# Designing a nanobody against ketohydroxyglutarate aldolase

This site on ketohydroxyglutarate aldolase from Actinopolyspora places leucines and valines beside several acidic side chains, across strands, a helix and a loop. Covering nonpolar surface is generally favorable, but taking water away from charged groups is costly, and a binder has to manage both at once.

The target sequence is: MSDRIVVTLDDEGAADIASVSEELRRTGMHVDQVLEELGVITGSLGQADFAGLRGIRGIASVDTEETFGIP

The starting nanobody is: EVQLVESGGGLVQPGGSLRLSCAASGFNGDIPIMAWFRQAPGKEREFVAESRPGRPIKYGASVVGRFTMSRDDSKNTVYLQMNSLRAEDTAVYYCAALVRFPNGANRLYWGQGTLVTVSS

The predicted pose of the binder on its target:
Amino acid sequence: MSDRIVVTLDDEGAADIASVSEELRRTGMHVDQVLEELGVITGSLGQADFAGLRGIRGIASVDTEETFGIP
Amino acid sequence: EVQLVESGGGLVQPGGSLRLSCAASGFNGDIPIMAWFRQAPGKEREFVAESRPGRPIKYGASVVGRFTMSRDDSKNTVYLQMNSLRAEDTAVYYCAALVRFPNGANRLYWGQGTLVTVSS
Repeated sequence: MSDRIVVTLDDEGAADIASVSEELRRTGMHVDQVLEELGVITGSLGQADFAGLRGIRGIASVDTEETFGIP
Repeated sequence: EVQLVESGGGLVQPGGSLRLSCAASGFNGDIPIMAWFRQAPGKEREFVAESRPGRPIKYGASVVGRFTMSRDDSKNTVYLQMNSLRAEDTAVYYCAALVRFPNGANRLYWGQGTLVTVSS
């Protein structure tokens, strides 16, 4: 099942969150919220995969939301 | 598990003051990034204040000079002191925490919100 994900940015990515957000979308992620002040982008995996998202410059982590993750 | 509980909301007259609290529990490790957001009826959620370890407190433009965020590490609690309140400050105020776990994972948590009403 598709799950929501939280993308956390490192300092480099947070300084240019618009570029990171666009790259996430280009990789296939459905972006729902860009929380610039927190350095976090939320959404769903969409057509992307974790390895593809984690390879984007400026990303510190990509994690699934605990509440609706697949066991 | 991480939990955030806001408190301190209520009814206050214009020009008055109110202090919000957000008690955080259930995290182990580095002190999280803590923030306040608010959402007024019919509006999108608005950034209010943010505490990052090792950084100055950052404020939203609409509240700078009137609101002060602080933290008490001994109680794992952050506060929002709201002074010179105006009708436009009426909103549900939310606490948020971005928690980093030892394995490198990050989770975003929200509290339930506390209502602040500024009215005569």

All structures and binding outcomes here are computed predictions, not laboratory measurements. Numbering runs sequentially along each chain, without an antibody scheme. Target residues are labelled as such; all others belong to the nanobody, whose binding loops are CDR1, CDR2 and CDR3. Each mutant is compared with the parent sequence, the best design up to that point.

1. R107S+L108P is predicted to be a weaker binder than the parent sequence. In CDR3, Arg107 forms a salt bridge with target Glu66, while Leu108 grazes a largely nonpolar patch. The mutant cannot be placed reliably. Proline may distort the loop, but neither mutation is tested alone.

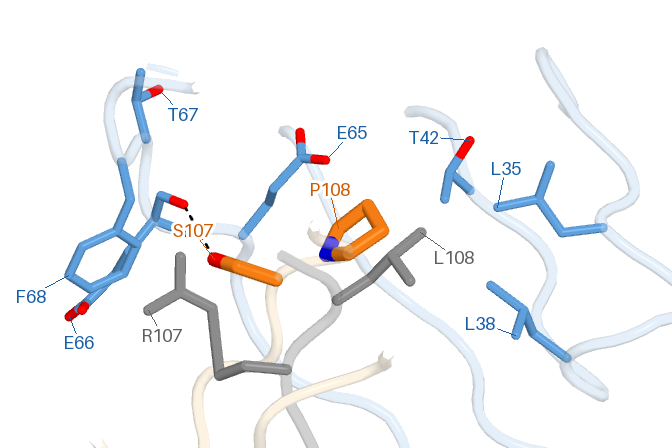
R107S+L108P is shown near target Leu35, Leu38 and Glu66, with old side chains gray, new ones orange and target residues blue. Throughout, dashed lines are the polar contacts of just the one model drawn; the description keeps to bonds found in a majority of the models.

2. R52F+R107K is modelled as affinity-preserving, and the parent stays. Arg52 in CDR2 gives up a hydrogen bond to the backbone of target Glu37, and position 107 loses its salt bridge. Neither replacement makes a lasting contact, which suggests that both interactions are dispensable.

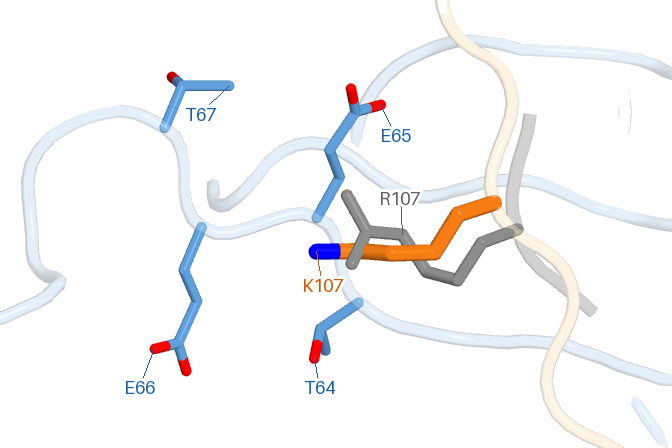
R107K is shown beside target Glu65 and Glu66.

3. For D30S+R107N, the prediction is better binding, and both mutations are carried forward. Asn107 trades the salt bridge for packing against target Glu65 and a hydrogen bond to the backbone of target Glu66. A short amide plausibly suits this loop's main chain. Position 30 has no stable contact before or after, so Asn107 is the likelier contributor, though it is not isolated.

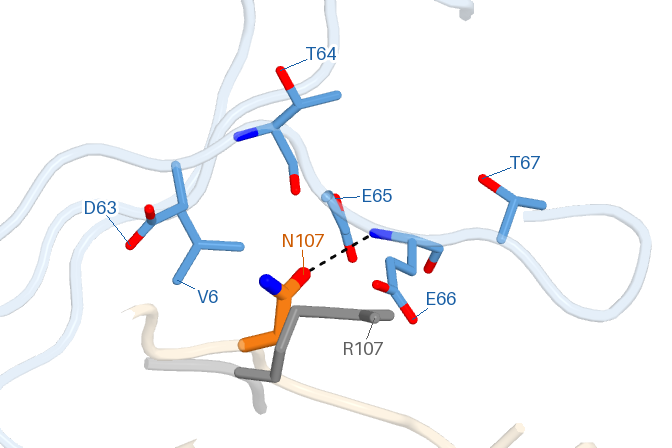
R107N is shown with target Thr64, Glu65 and Glu66.

4. Between the parent sequence and K58R+A105K, the better predicted binder is the parent. Arg58 rests against target Glu37, which lysine only brushes, and Lys105 meets target Asp63 as alanine does. Neither gains a salt bridge, despite these acidic neighbors. Meanwhile Asn107 loses its hydrogen bond to the target loop, which may explain the decline.

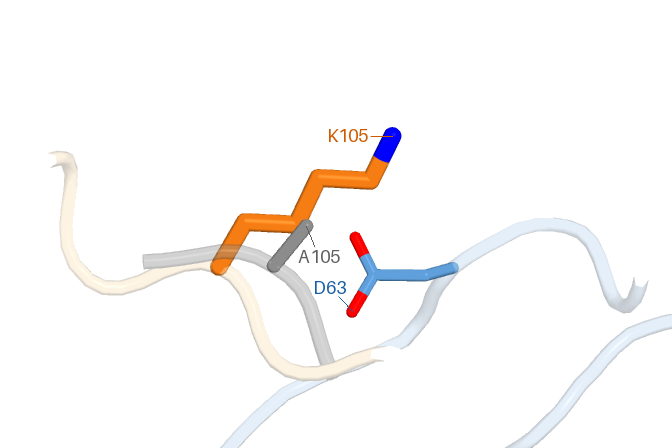
A105K is shown next to target Asp63.

5. Once A35L+R52E is introduced, the nanobody is expected to bind more weakly. In the parent, Ala35 lies at the edge of target Leu38, and Arg52 bonds to the backbone of target Glu37 and Leu38. The mutant's placement is uncertain, so crowding by leucine and repulsion of the new glutamate remain conjectures.

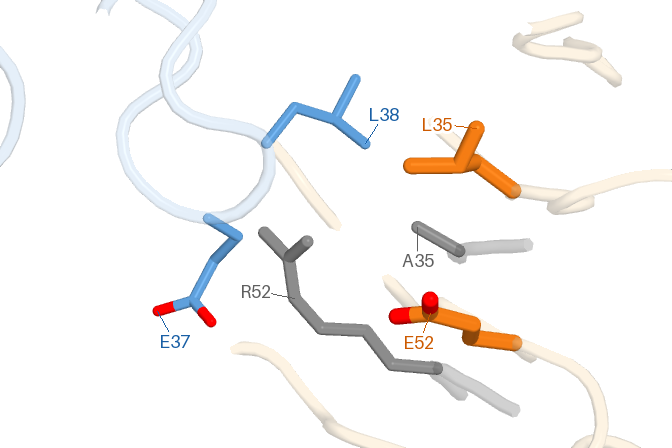
A35L+R52E is shown with target Glu37 and Leu38.

6. L98Q+Y109D is predicted to be a far weaker binder than the parent sequence. Leu98 normally sits against target Val40, and Tyr109 against target Phe68. No dependable complex emerges for the mutant. Polar replacements probably suit these nonpolar partners poorly, and aspartate adds negative charge near an acidic surface.

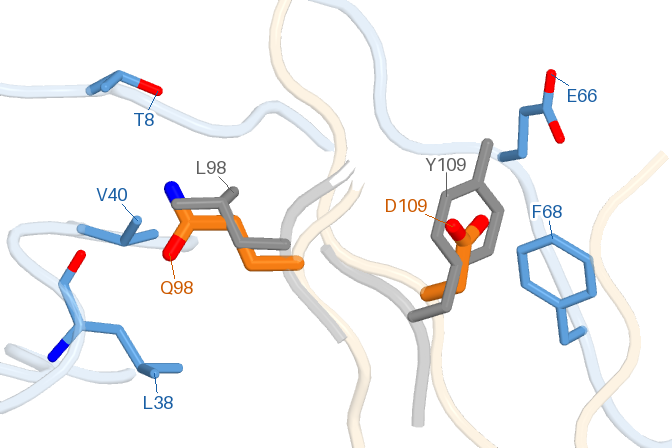
L98Q+Y109D is shown near target Thr8, Val40 and Phe68.

7. N106Q+Y109I is modelled as affinity-lowering. Asn106 touches target Thr8, hydrogen-bonds to target Ser61 and uses its own backbone to bond to target Asp63. Gln106, one carbon longer, merely leans on that aspartate. Ile109 retains contact with target Phe68, so the lost hydrogen bonds are the more likely cause.

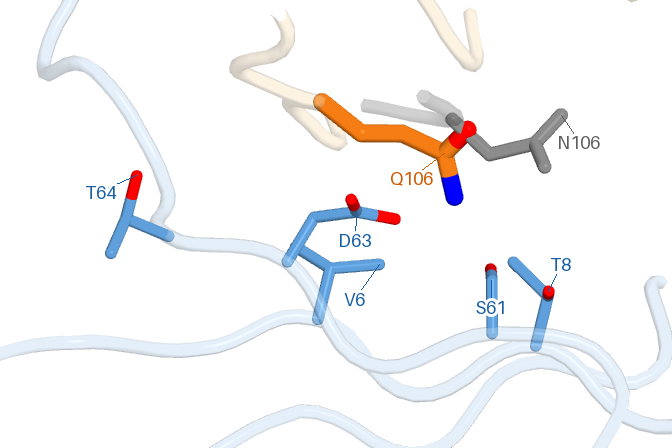
N106Q is shown with target Thr8, Ser61 and Asp63.

8. For E50F+N107H+L108K, the prediction is much worse binding. The mutations replace Glu50, which lies against target Leu38, along with the hydrogen-bonding Asn107 and the loosely seated Leu108. A lysine facing the nonpolar patch could be costly, but with three mutations and no trustworthy placement, the cause stays open.

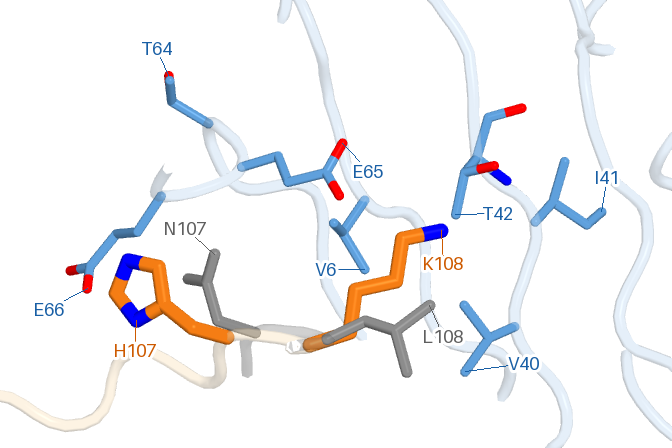
N107H+L108K is shown near target Val6, Val40 and Glu66, with the mutant laid onto the parent's pose.

9. Between the parent sequence and P32L+L108F, the better predicted binder is the mutant by a wide margin, and it becomes the parent. Phe108 settles against target Val6, Leu35, Leu38 and Val40, which leucine only skims. The larger ring appears to fill this space, while position 32 makes no lasting contact in either form. Ile33 and Ala35 now also pack against target Leu38, and Leu98 takes over from Asn106 at target Thr8.

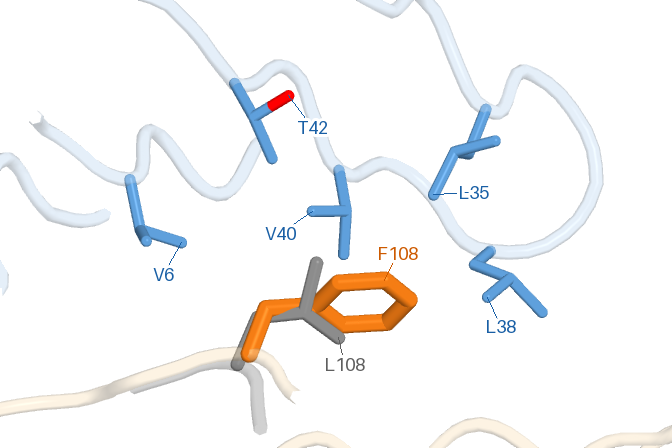
L108F is shown among target Val6, Leu35, Leu38 and Val40.

10. Once N103K+N106D is introduced, the nanobody is expected to bind far more weakly. It sits differently on the target: Asp106 forms a salt bridge with target Arg4 and a backbone hydrogen bond to target Gln33, replacing the bonds to target Ser61 and Asp63. Position 103 loses a glancing contact with target Phe68. The new salt bridge apparently cannot make up for the original arrangement.

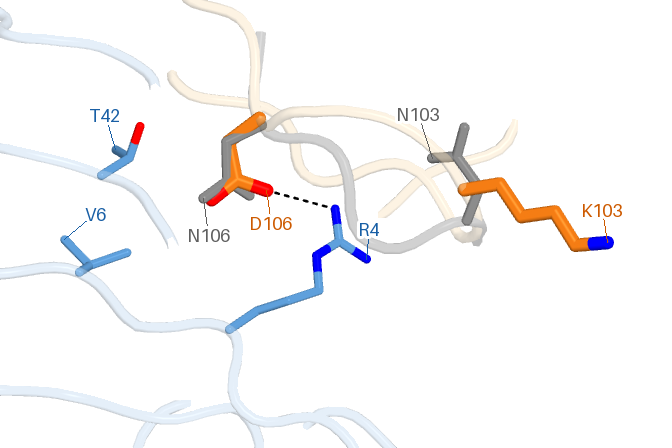
N103K+N106D is shown near target Arg4, Val6 and Thr42, with the parent laid onto the mutant's pose.

11. N28T+E50R+V99I is predicted to be a stronger binder than the parent sequence, and all three mutations are kept. Arg50 preserves the packing against target Leu38 and adds a hydrogen bond to the backbone of target Glu37. Reversing the charge beside this acidic residue may also help. Positions 28 and 99 make no stable contacts, though indirect effects are possible.

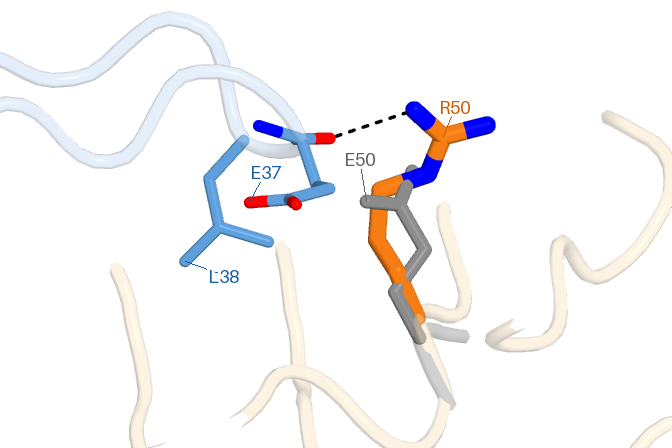
E50R is shown beside target Glu37 and Leu38.

12. R55H+A105V+N107S is modelled as strongly affinity-lowering. In this parent, Asn107 bonds to the backbone of target Thr64 and Glu66 and packs along the target loop, whereas Ser107 only brushes target Val6. That loss probably outweighs the contact Val105 adds with target Phe68. Position 55 has no steady partner either way.

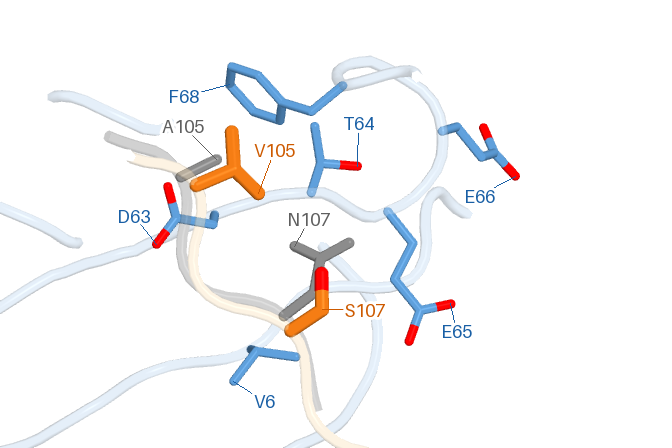
A105V+N107S is shown with target Asp63, Thr64, Glu66 and Phe68.

13. For I33L+F108L, the prediction is worse binding. Leu33 still meets target Leu38, but Leu108 again scarcely reaches the nonpolar patch. Ala35 loses its packing, and framework Trp110 loses its hold on target Gln33 and Leu35. Because Leu32 is still present, this supports the inference that Phe108 drives the earlier gain.

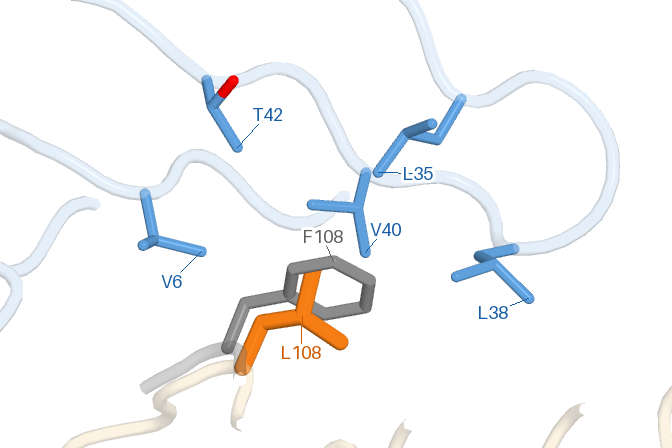
F108L is shown among target Val6, Leu35, Leu38 and Val40.

14. Between the parent sequence and A105T+N106T, the better predicted binder is by far the parent. There, Ala105 rests on target Asp63 while Asn106 bonds to target Ser61 and Asp63. Adjacent threonines, which branch close to the backbone, may disturb this geometry, but the modelled complex is too uncertain to tell.

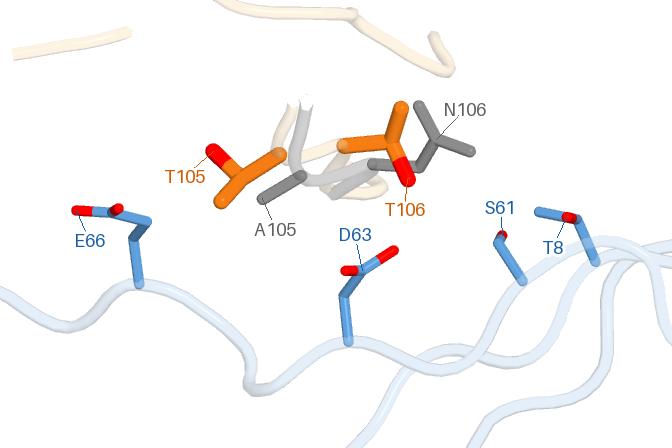
A105T+N106T is shown near target Ser61 and Asp63, with the mutant laid onto the parent's pose.

15. Once R50F+G104N is introduced, the nanobody is expected to bind much more weakly. Phe50 lies against target Glu37 and Leu38 but cannot donate arginine's hydrogen bond. Asn104, like glycine, hardly reaches target Asp63. Phe47 and Asn106 gain packing while Leu98 and Ala105 lose theirs, so replacing the flexible glycine may also reshape CDR3.

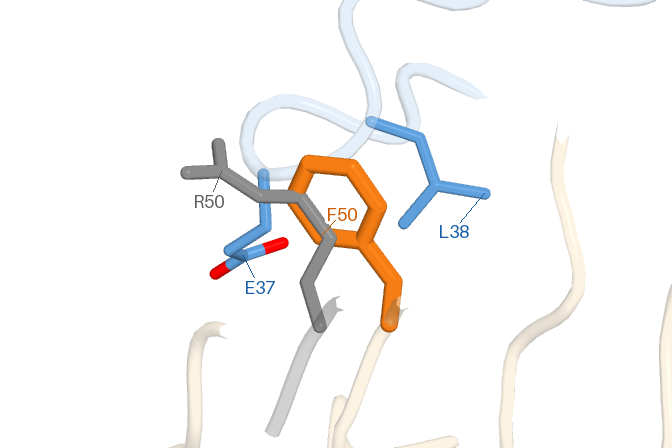
R50F is shown beside target Glu37 and Leu38.

16. R50K+R52N is predicted to be about as effective a binder as the parent sequence, which is retained. Lys50 reproduces arginine's hydrogen bond to the backbone of target Glu37 and its packing against target Leu38. Asn52 loses the bond to the backbone of target Leu38, again suggesting that Arg52 is dispensable.

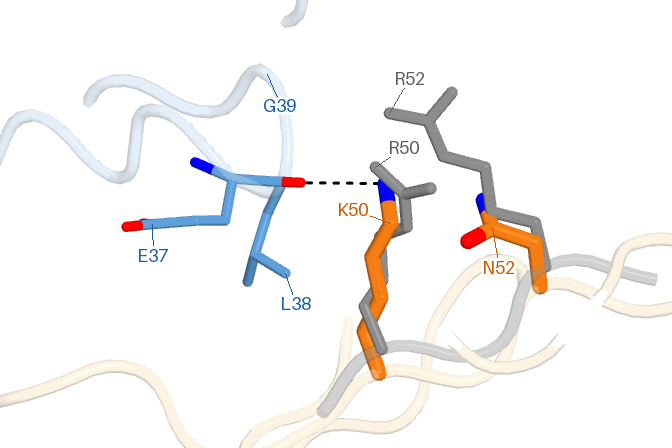
R50K+R52N is shown with target Glu37, Leu38 and Gly39.

The best design overall is mutant 11, which carries N28T+D30S+P32L+E50R+V99I+R107N+L108F. Its interface is modelled with confidence, and it is predicted to bind far better than the starting nanobody.

Its sequence is: EVQLVESGGGLVQPGGSLRLSCAASGFTGSILIMAWFRQAPGKEREFVARSRPGRPIKYGASVVGRFTMSRDDSKNTVYLQMNSLRAEDTAVYYCAALIRFPNGANNFYWGQGTLVTVSS

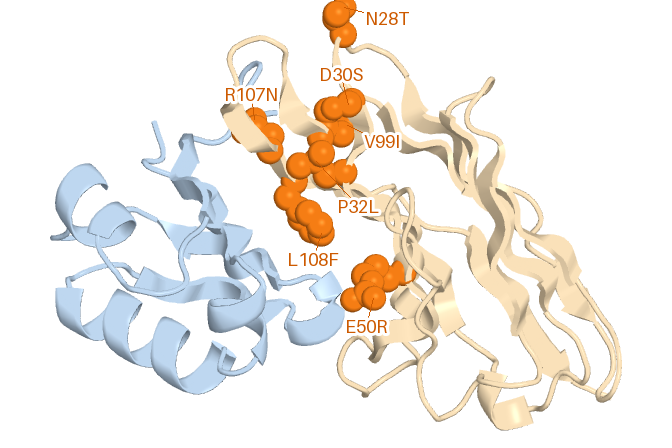
The final complex shows the target in pale blue and the nanobody in pale orange, with side chains that differ from the start as orange spheres.

For this target, the predictions favor a well-filled nonpolar center surrounded by hydrogen bonds. At position 108, phenylalanine covers target Val6, Leu35, Leu38 and Val40, supported by Ile33, Ala35, Phe37, Leu98 and Trp110. Asparagine is favored at 106, facing target Ser61 and Asp63, and at 107, facing the backbone of target Thr64 and Glu66. Position 50 suits a long, positive hydrogen-bond donor, either arginine or lysine. Despite the site's acidity, the final interface contains no salt bridge.

The predictions disfavor a smaller or charged residue at 108, replacement of either asparagine, phenylalanine at 50, and polar substitutions at 98 and 109 together. Because every mutant combines mutations, these preferences for individual positions remain inferences.